The target is a nuclear transport factor 2 family protein from Roseobacteraceae.

Target sequence: MEQRTEVVYRYIRALNESDLNTISDLFSDTVVALDPVGTKRIDGRAALLEFFKNGPFTRSIHAELEGQVRLAGNSAAFAFIAHSDGKEMHIIDVFEFDEHNQIAKLLAYWSNANVVNLD

Starting binder sequence: MKKYTFEDVEKVLEKADKEHGDNSWSKLYYINGLIKNYKDGEITLEELEEKIRSYVDDEDADKIIEIARKMQ

Folding the sequences together gives this model.
């Protein structure tokens, strides 16, 4: 069982459960995150937790992996759909892992072009 | 008495988006969450202002903060 694939599964579950504790456990204290790429950089675990607490976790999210988690080098790339507020967001994430298998970099690829209204 | 809603925030970000074209919904998604937590008492006005100003330029931030303070 690949440890890094398990980290992705735990991340998806944390999104579905609004589980800040799991987010805190998965990420390095020095994480750098862009969510989405093209917006302001998030530096450090504390800032990342604030981002989730004040953004995504203010509402119910249903997240589903699309296909396999792709492992290469120190990285995992995966696609998922996040459903919230009558919309689907089609997202590709890239994680870069440190030597402790914590997420040291998060790159989320999505924009207005990847949001589908369900109504 | 003015009654502001999240649609007023959307209008500010749509105007800003005409210059950049592709991330207004992601910004709206996060900013609306911030405003919700401010209205619910989870973060202070000071925290709201700090976070909004770190995310958008000061002209847009001024408008959004005014809307948030006056939102029912």
């Amino acid at each position: 069982m690949e440890q890094r694939t398990e980290v992705v599964y735990r991340y998806i579950r944390a999104l579905n459960e609004s589980d800040l504790n799991t987010i805190s456990d998965l990420f390095s204290d020095t994480v750098v995150a862009l969510d989405p790429v093209g917006t302001k950089r998030i530096d450090g675990r504390a800032a990342l937790l604030e981002f989730f607490k004040n953004g995504p976790f203010t509402r119910s999210i249903h997240a589903e992996l699309e296909g396999q988690v792709r492992l290469a080098g120190n990285s995992a790339a995966f696609a998922f759909i996040a459903h919230s507020d009558g919309k689907e967001m089609h997202i590709i994430d890239v994680f870069e892992f440190d030597e402790h298998n914590q997420i040291a970099k998060l790159l989320a690829y999505w924009s207005n072009a990847n949001v589908v209204n369900l109504d | 008495m003015k009654k502001y809603t999240f649609e007023d925030v959307e209008k500010v970000l749509e105007k800003a988006d005409k210059e950049h074209g592709d991330n207004s919904w992601s910004k709206l998604y996060y900013i609306n969450g911030l405003i919700k937590n401010y209205k619910d008492g989870e973060i202070t006005l000071e925290e709201l202002e700090e976070k909004i100003r770190s995310y958008v330029d000061d002209e847009d931030a001024d408008k959004i903060i005014e809307i948030a303070r006056k939102m029912q």

All structures and binding effects described here were predicted by computation rather than measured in a laboratory.

Per the model, the first candidate, combining S26P, Y29L, N32L and N37K, probably impaired recognition of the target severely. Binder S26 had rested against target P36 and W110, Y29 against target P56, R59 and M89, and N37 had hydrogen-bonded to target K53 and N54. N32 only grazed target R59. The candidate could not be placed reliably, and the loss could not be assigned to any one mutation.

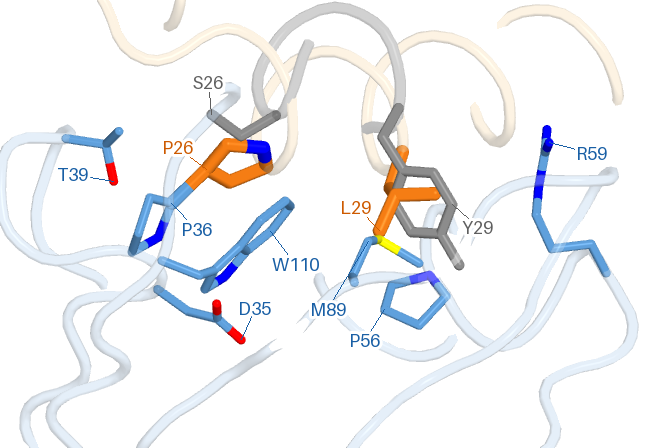
Y29L and S26P near target P36, P56, R59, M89 and W110, with old side chains gray, new ones orange and target residues blue. Dashes in these pictures mark polar contacts in a single prediction; the description keeps to bonds found in a majority of the models.

What L34R produced was much weaker predicted binding. Binder L34 had lain against target N54 and shared a backbone-to-backbone hydrogen bond with it. Arginine left the binding geometry uncertain. Since it retains the same backbone groups, the loss probably arose from how its long, charged side chain fitted.

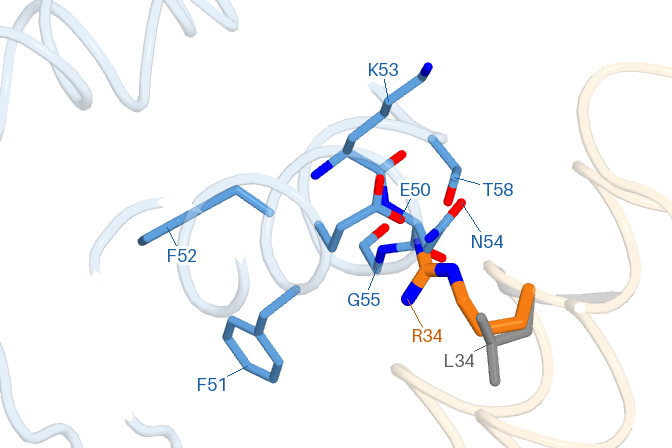
L34R, overlaid on the earlier pose, near target E50, F51 and N54.

Consider D22T: it was predicted to hurt binding. The backbone of binder loop residue D22 had hydrogen-bonded to that of target N112, and with threonine no dependable pose emerged. Branching close to the main chain may have disfavored the loop shape that this bond required.

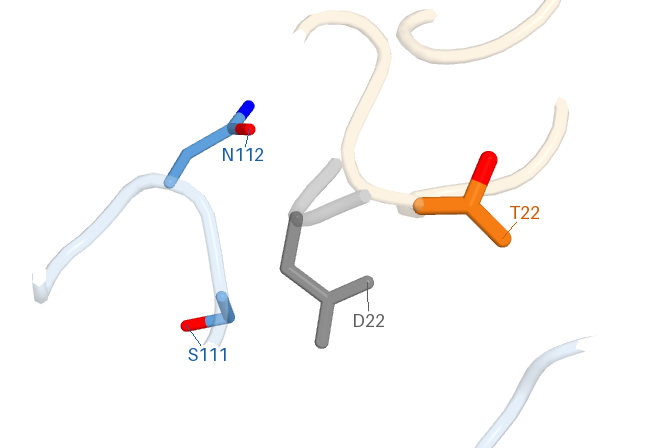
D22T, overlaid on the earlier pose, near target S111 and N112.

The pair W25M and Y29G came out as probably far looser than the running best. Binder W25 had covered target K87, M89, W110 and V115, with Y29 alongside against target P56, R59 and M89. The new arrangement was unresolved. Two aromatic rings went at once, and glycine also tends to destabilize helices, but the mutations' separate effects were unknown.

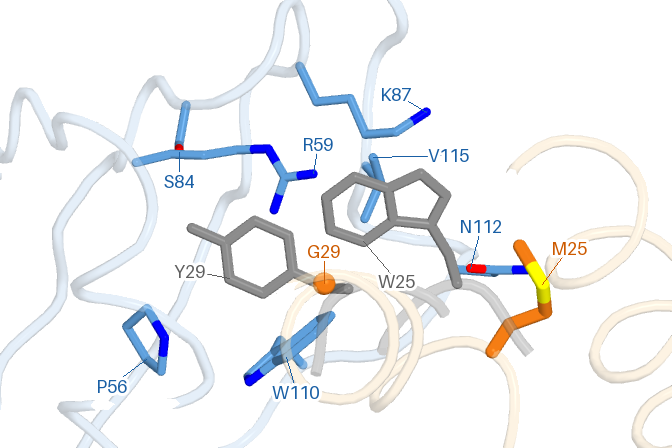
Y29G and W25M near target P56, R59, K87, W110 and V115.

Versus the running best, the variant with D22F, W25L, Y30R and N37D was probably a much weaker binder. Besides altering the binder's contacts around target N112 and W110, it replaced the Y30 ring, which had leaned on target F51 and N54, and put a charge at hydrogen-bonding N37. No reliable complex was available to distinguish these possible causes.

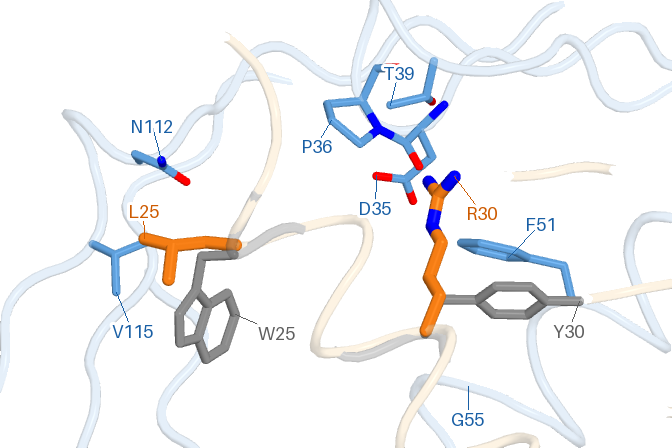
Y30R and W25L, overlaid on the earlier pose, near target P36, F51, N112 and V115.

According to the model, Y30L with L34A probably impaired recognition greatly. Both original binder residues had touched target N54, and Y30 also reached target F51. The candidate's position was uncertain, but shrinking side chains on successive helical turns plausibly left this patch poorly covered.

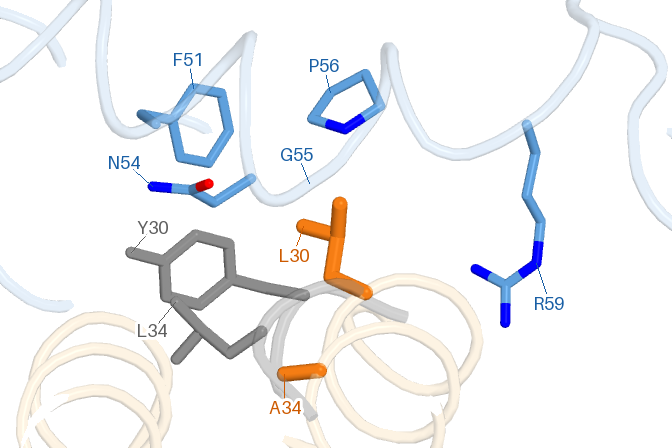
Y30L and L34A near target F51, N54 and G55.

G33Y produced much weaker predicted binding. Binder G33 had made only glancing contact with target N54, T58 and R59, and the tyrosine variant found no convincing placement. Glycine probably allowed the binder's second helix to approach closely, leaving too little room for a ring.

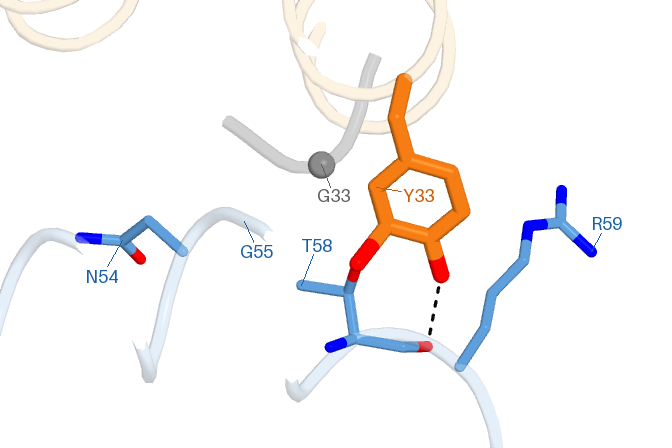
G33Y near target N54, G55, T58 and R59.

Take L34I next: it was predicted to hurt binding badly. The contacts of binder L34 with target N54 gave way to an uncertain pose. Isoleucine matches leucine in size and hydrophobicity but branches nearer the backbone and favors helices less, suggesting that this site depended on precise shape.

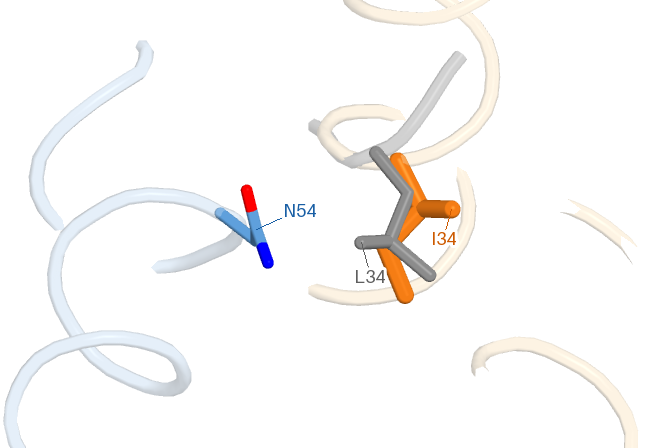
L34I beside target N54.

S26T registered as probably looser than the running best. Binder S26 had nestled against target P36 and W110. Threonine kept the hydroxyl and added a methyl group, yet could not be positioned with confidence, perhaps because the space suited only a small, unbranched side chain.

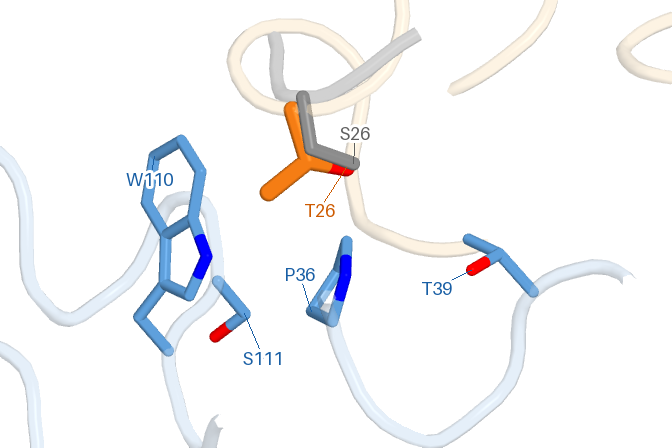
S26T near target P36, T39, W110 and S111.

Against the running best, the D22H and Y30V variant was probably the weaker binder by far. It changed the binder loop that bonded to target N112 and shortened the side chain that met target F51 and N54. Either could have accounted for the poorly defined complex, and the starting design remained the running best.

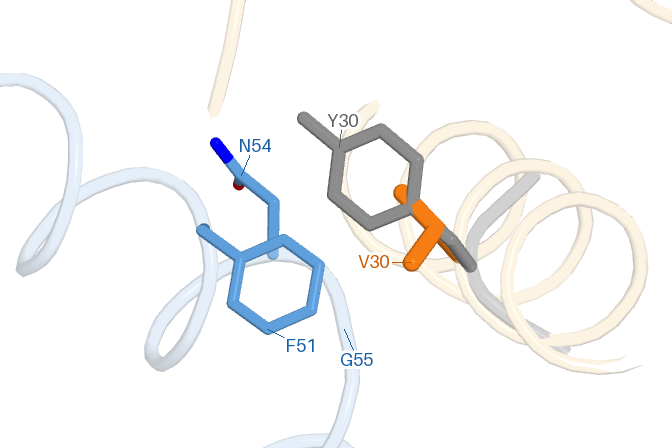
Y30V, overlaid on the earlier pose, near target F51, N54 and G55.

Per the model, K18P probably enhanced recognition of the target. Neither lysine nor proline at this binder loop position touched the target steadily, and binder Y29 lost its contact with target M89, so the contacts did not explain the gain. Proline restricts backbone rotation and may have steadied the loop leading to the binding helix. This candidate became the running best.

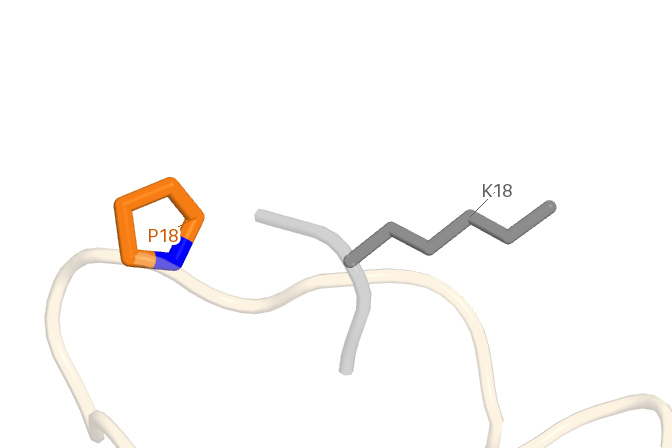
K18P, with the earlier binder overlaid on the new pose and no target residue near enough to be drawn.

What E7K, W25M, S26A and Y29F together produced was tighter predicted binding. Binder position 7 stayed clear of the target. M25 gave up tryptophan's contacts with target D85, M89 and W110, but still met K87 and V115 and kept its backbone bond to N112. Binder A26 fitted against target P36 and W110 as serine had.

Binder F29, lacking tyrosine's hydroxyl, lost a hydrogen bond to target S84. It kept its backbone bond to target R59 while its packing shifted from P56, R59 and S84 to K87, M89 and W110. The ring thus appeared to take over hydrophobic surface vacated by tryptophan, and binder Y55 also gained contact with target K40. No single mutation could be credited, and all four were carried forward.

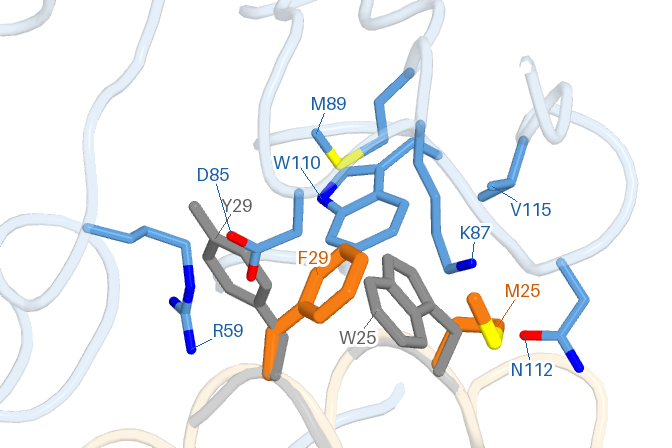
W25M and Y29F near target R59, K87, M89, W110, N112 and V115.

Now consider F29W with N37V: the pair was predicted to hurt binding greatly. Binder W29 spread across target P56, R59, I61, S84, M89 and W110, whereas V37 merely touched target N54, losing asparagine's hydrogen bonds to N54 and the K53 backbone. Broader packing apparently did not compensate for those bonds, although the larger ring may itself have been unfavorable.

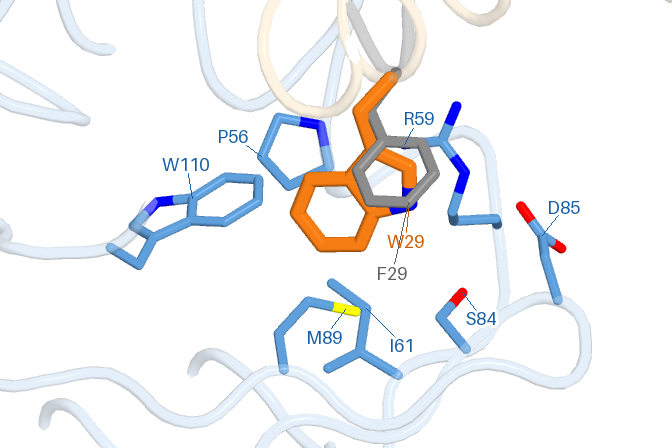
F29W near target P56, R59, I61, S84, M89 and W110.

D22E with Y30P came out as probably far looser than the running best. Binder D22 had contacted target S111 and N112, while Y30 had lain against target F51 and N54 and hydrogen-bonded to E50. No trustworthy pose remained. Proline both removes the aromatic ring and disrupts helical hydrogen bonding, making it a plausible, though unisolated, cause.

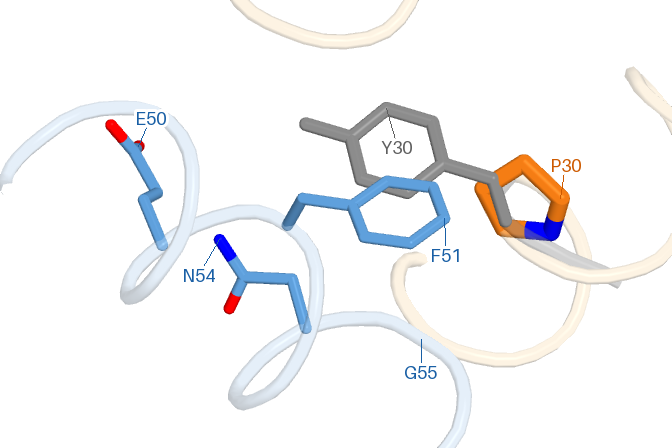
Y30P near target E50, F51, N54 and G55.

Versus the running best, the F29S and L34M variant was probably a much weaker binder. Binder M34 preserved leucine's contacts with target N54. Binder S29 added a hydrogen bond to target R59 but abandoned K87, M89 and W110. Elsewhere, binder K36 reached target T58, while binder Y30 and K51 lost target E50. The missing hydrophobic cover offered the likeliest explanation.

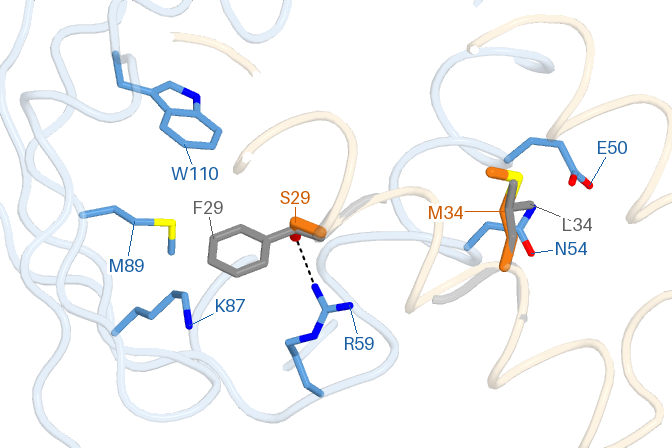
F29S and L34M near target E50, N54, R59, K87, M89 and W110.

In the model, D22E with L34Y probably impaired recognition severely. The original binder residues had made backbone bonds to target N112 and N54, respectively, and the candidate could not be seated reliably. Tyrosine may have been too bulky beside target N54, though the longer acid in the loop could also have contributed.

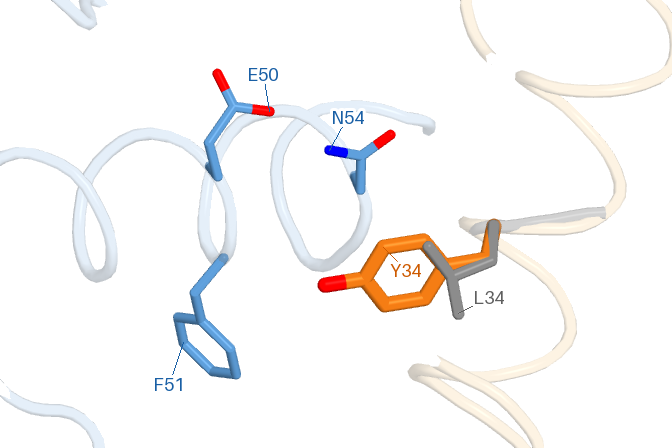
L34Y near target E50, F51 and N54.

What L34Q produced was much weaker predicted binding. Glutamine could in principle have hydrogen-bonded to target N54, against which binder L34 had rested, but no well-defined complex resulted. Together with arginine and isoleucine, it suggested that the site needed both leucine's shape and its nonpolar character.

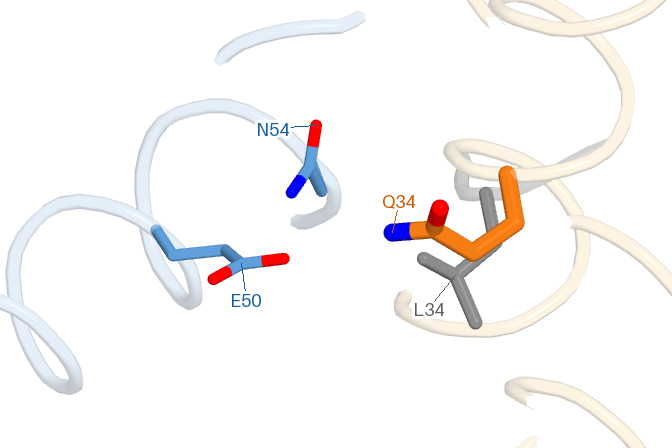
L34Q near target E50 and N54.

Take F29Y, Y30S, L34F and I43L together: they were predicted to hurt binding badly, and their contacts were unresolved. Tyrosine at binder position 29 had been accommodated earlier, and binder I43 had only brushed target N54. Suspicion therefore fell more on positions 30 and 34, which had covered the target around F51 and N54.

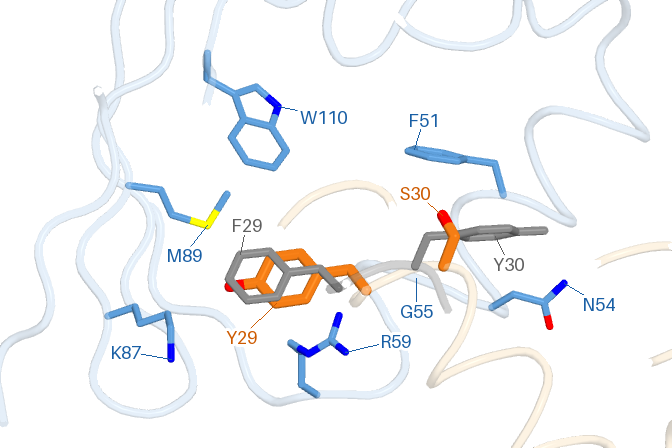
F29Y and Y30S near target F51, N54, R59, M89 and W110.

N32E with S54D registered as probably tighter than the running best. Binder N32 had scarcely reached target R59, whereas E32 formed a salt bridge with it, despite lying near the like charge of target D85. Binder D54 made a backbone hydrogen bond with target K40, which serine had simply rested against. Binder D22, N23 and K27 gained packing with target N112, G38 and T39, respectively, while F29 lost K87 and W110. Acids near basic target residues plausibly helped, though their contributions were not separated. Both mutations were kept.

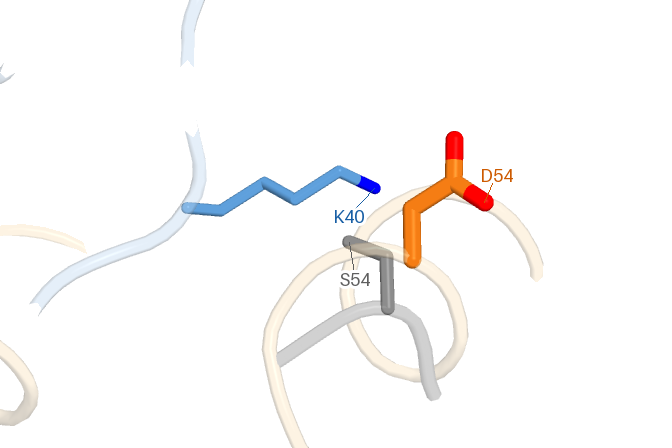
S54D beside target K40.

This candidate was the best overall. It carried E7K, K18P, W25M, S26A, Y29F, N32E and S54D, and was predicted to bind far better than the starting design, with a confidently modelled interface.

Final binder sequence: MKKYTFKDVEKVLEKADPEHGDNSMAKLFYIEGLIKNYKDGEITLEELEEKIRDYVDDEDADKIIEIARKMQ

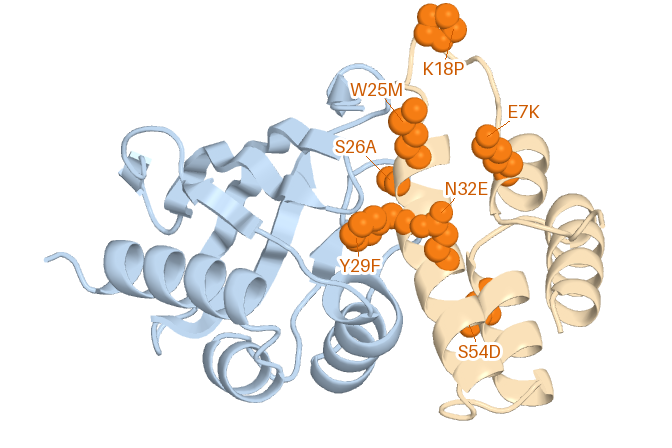
The final complex, with the target pale blue, the binder pale orange and side chains differing from the start shown as orange spheres.

The predictions favored an interface carried by the binder's second helix and the loop before it. In the loop, they favored proline at 18 and aspartate at 22, with D22, S24 and the M25 backbone hydrogen-bonding to target N112. Along the helix, they favored a hydrophobic residue at 25 against target V115, a small one at 26 against P36 and W110, phenylalanine at 29 against P56, R59, I61 and M89, and tyrosine at 30 against F51 and N54. Binder G33, L34 and N37 supplied close approach, packing and hydrogen bonds around target N54. At the edges, the best model paired binder E32 with target R59, binder D54 with target K40, and binder K51 with target E50.

The clearest changes to avoid, each predicted to weaken binding on its own, were threonine at binder position 22 or 26, tyrosine at 33, and arginine, isoleucine or glutamine at 34. Losing the aromatic ring at 29 or 30, or the asparagine at 37, was also disfavored, although that evidence came only from combined mutations.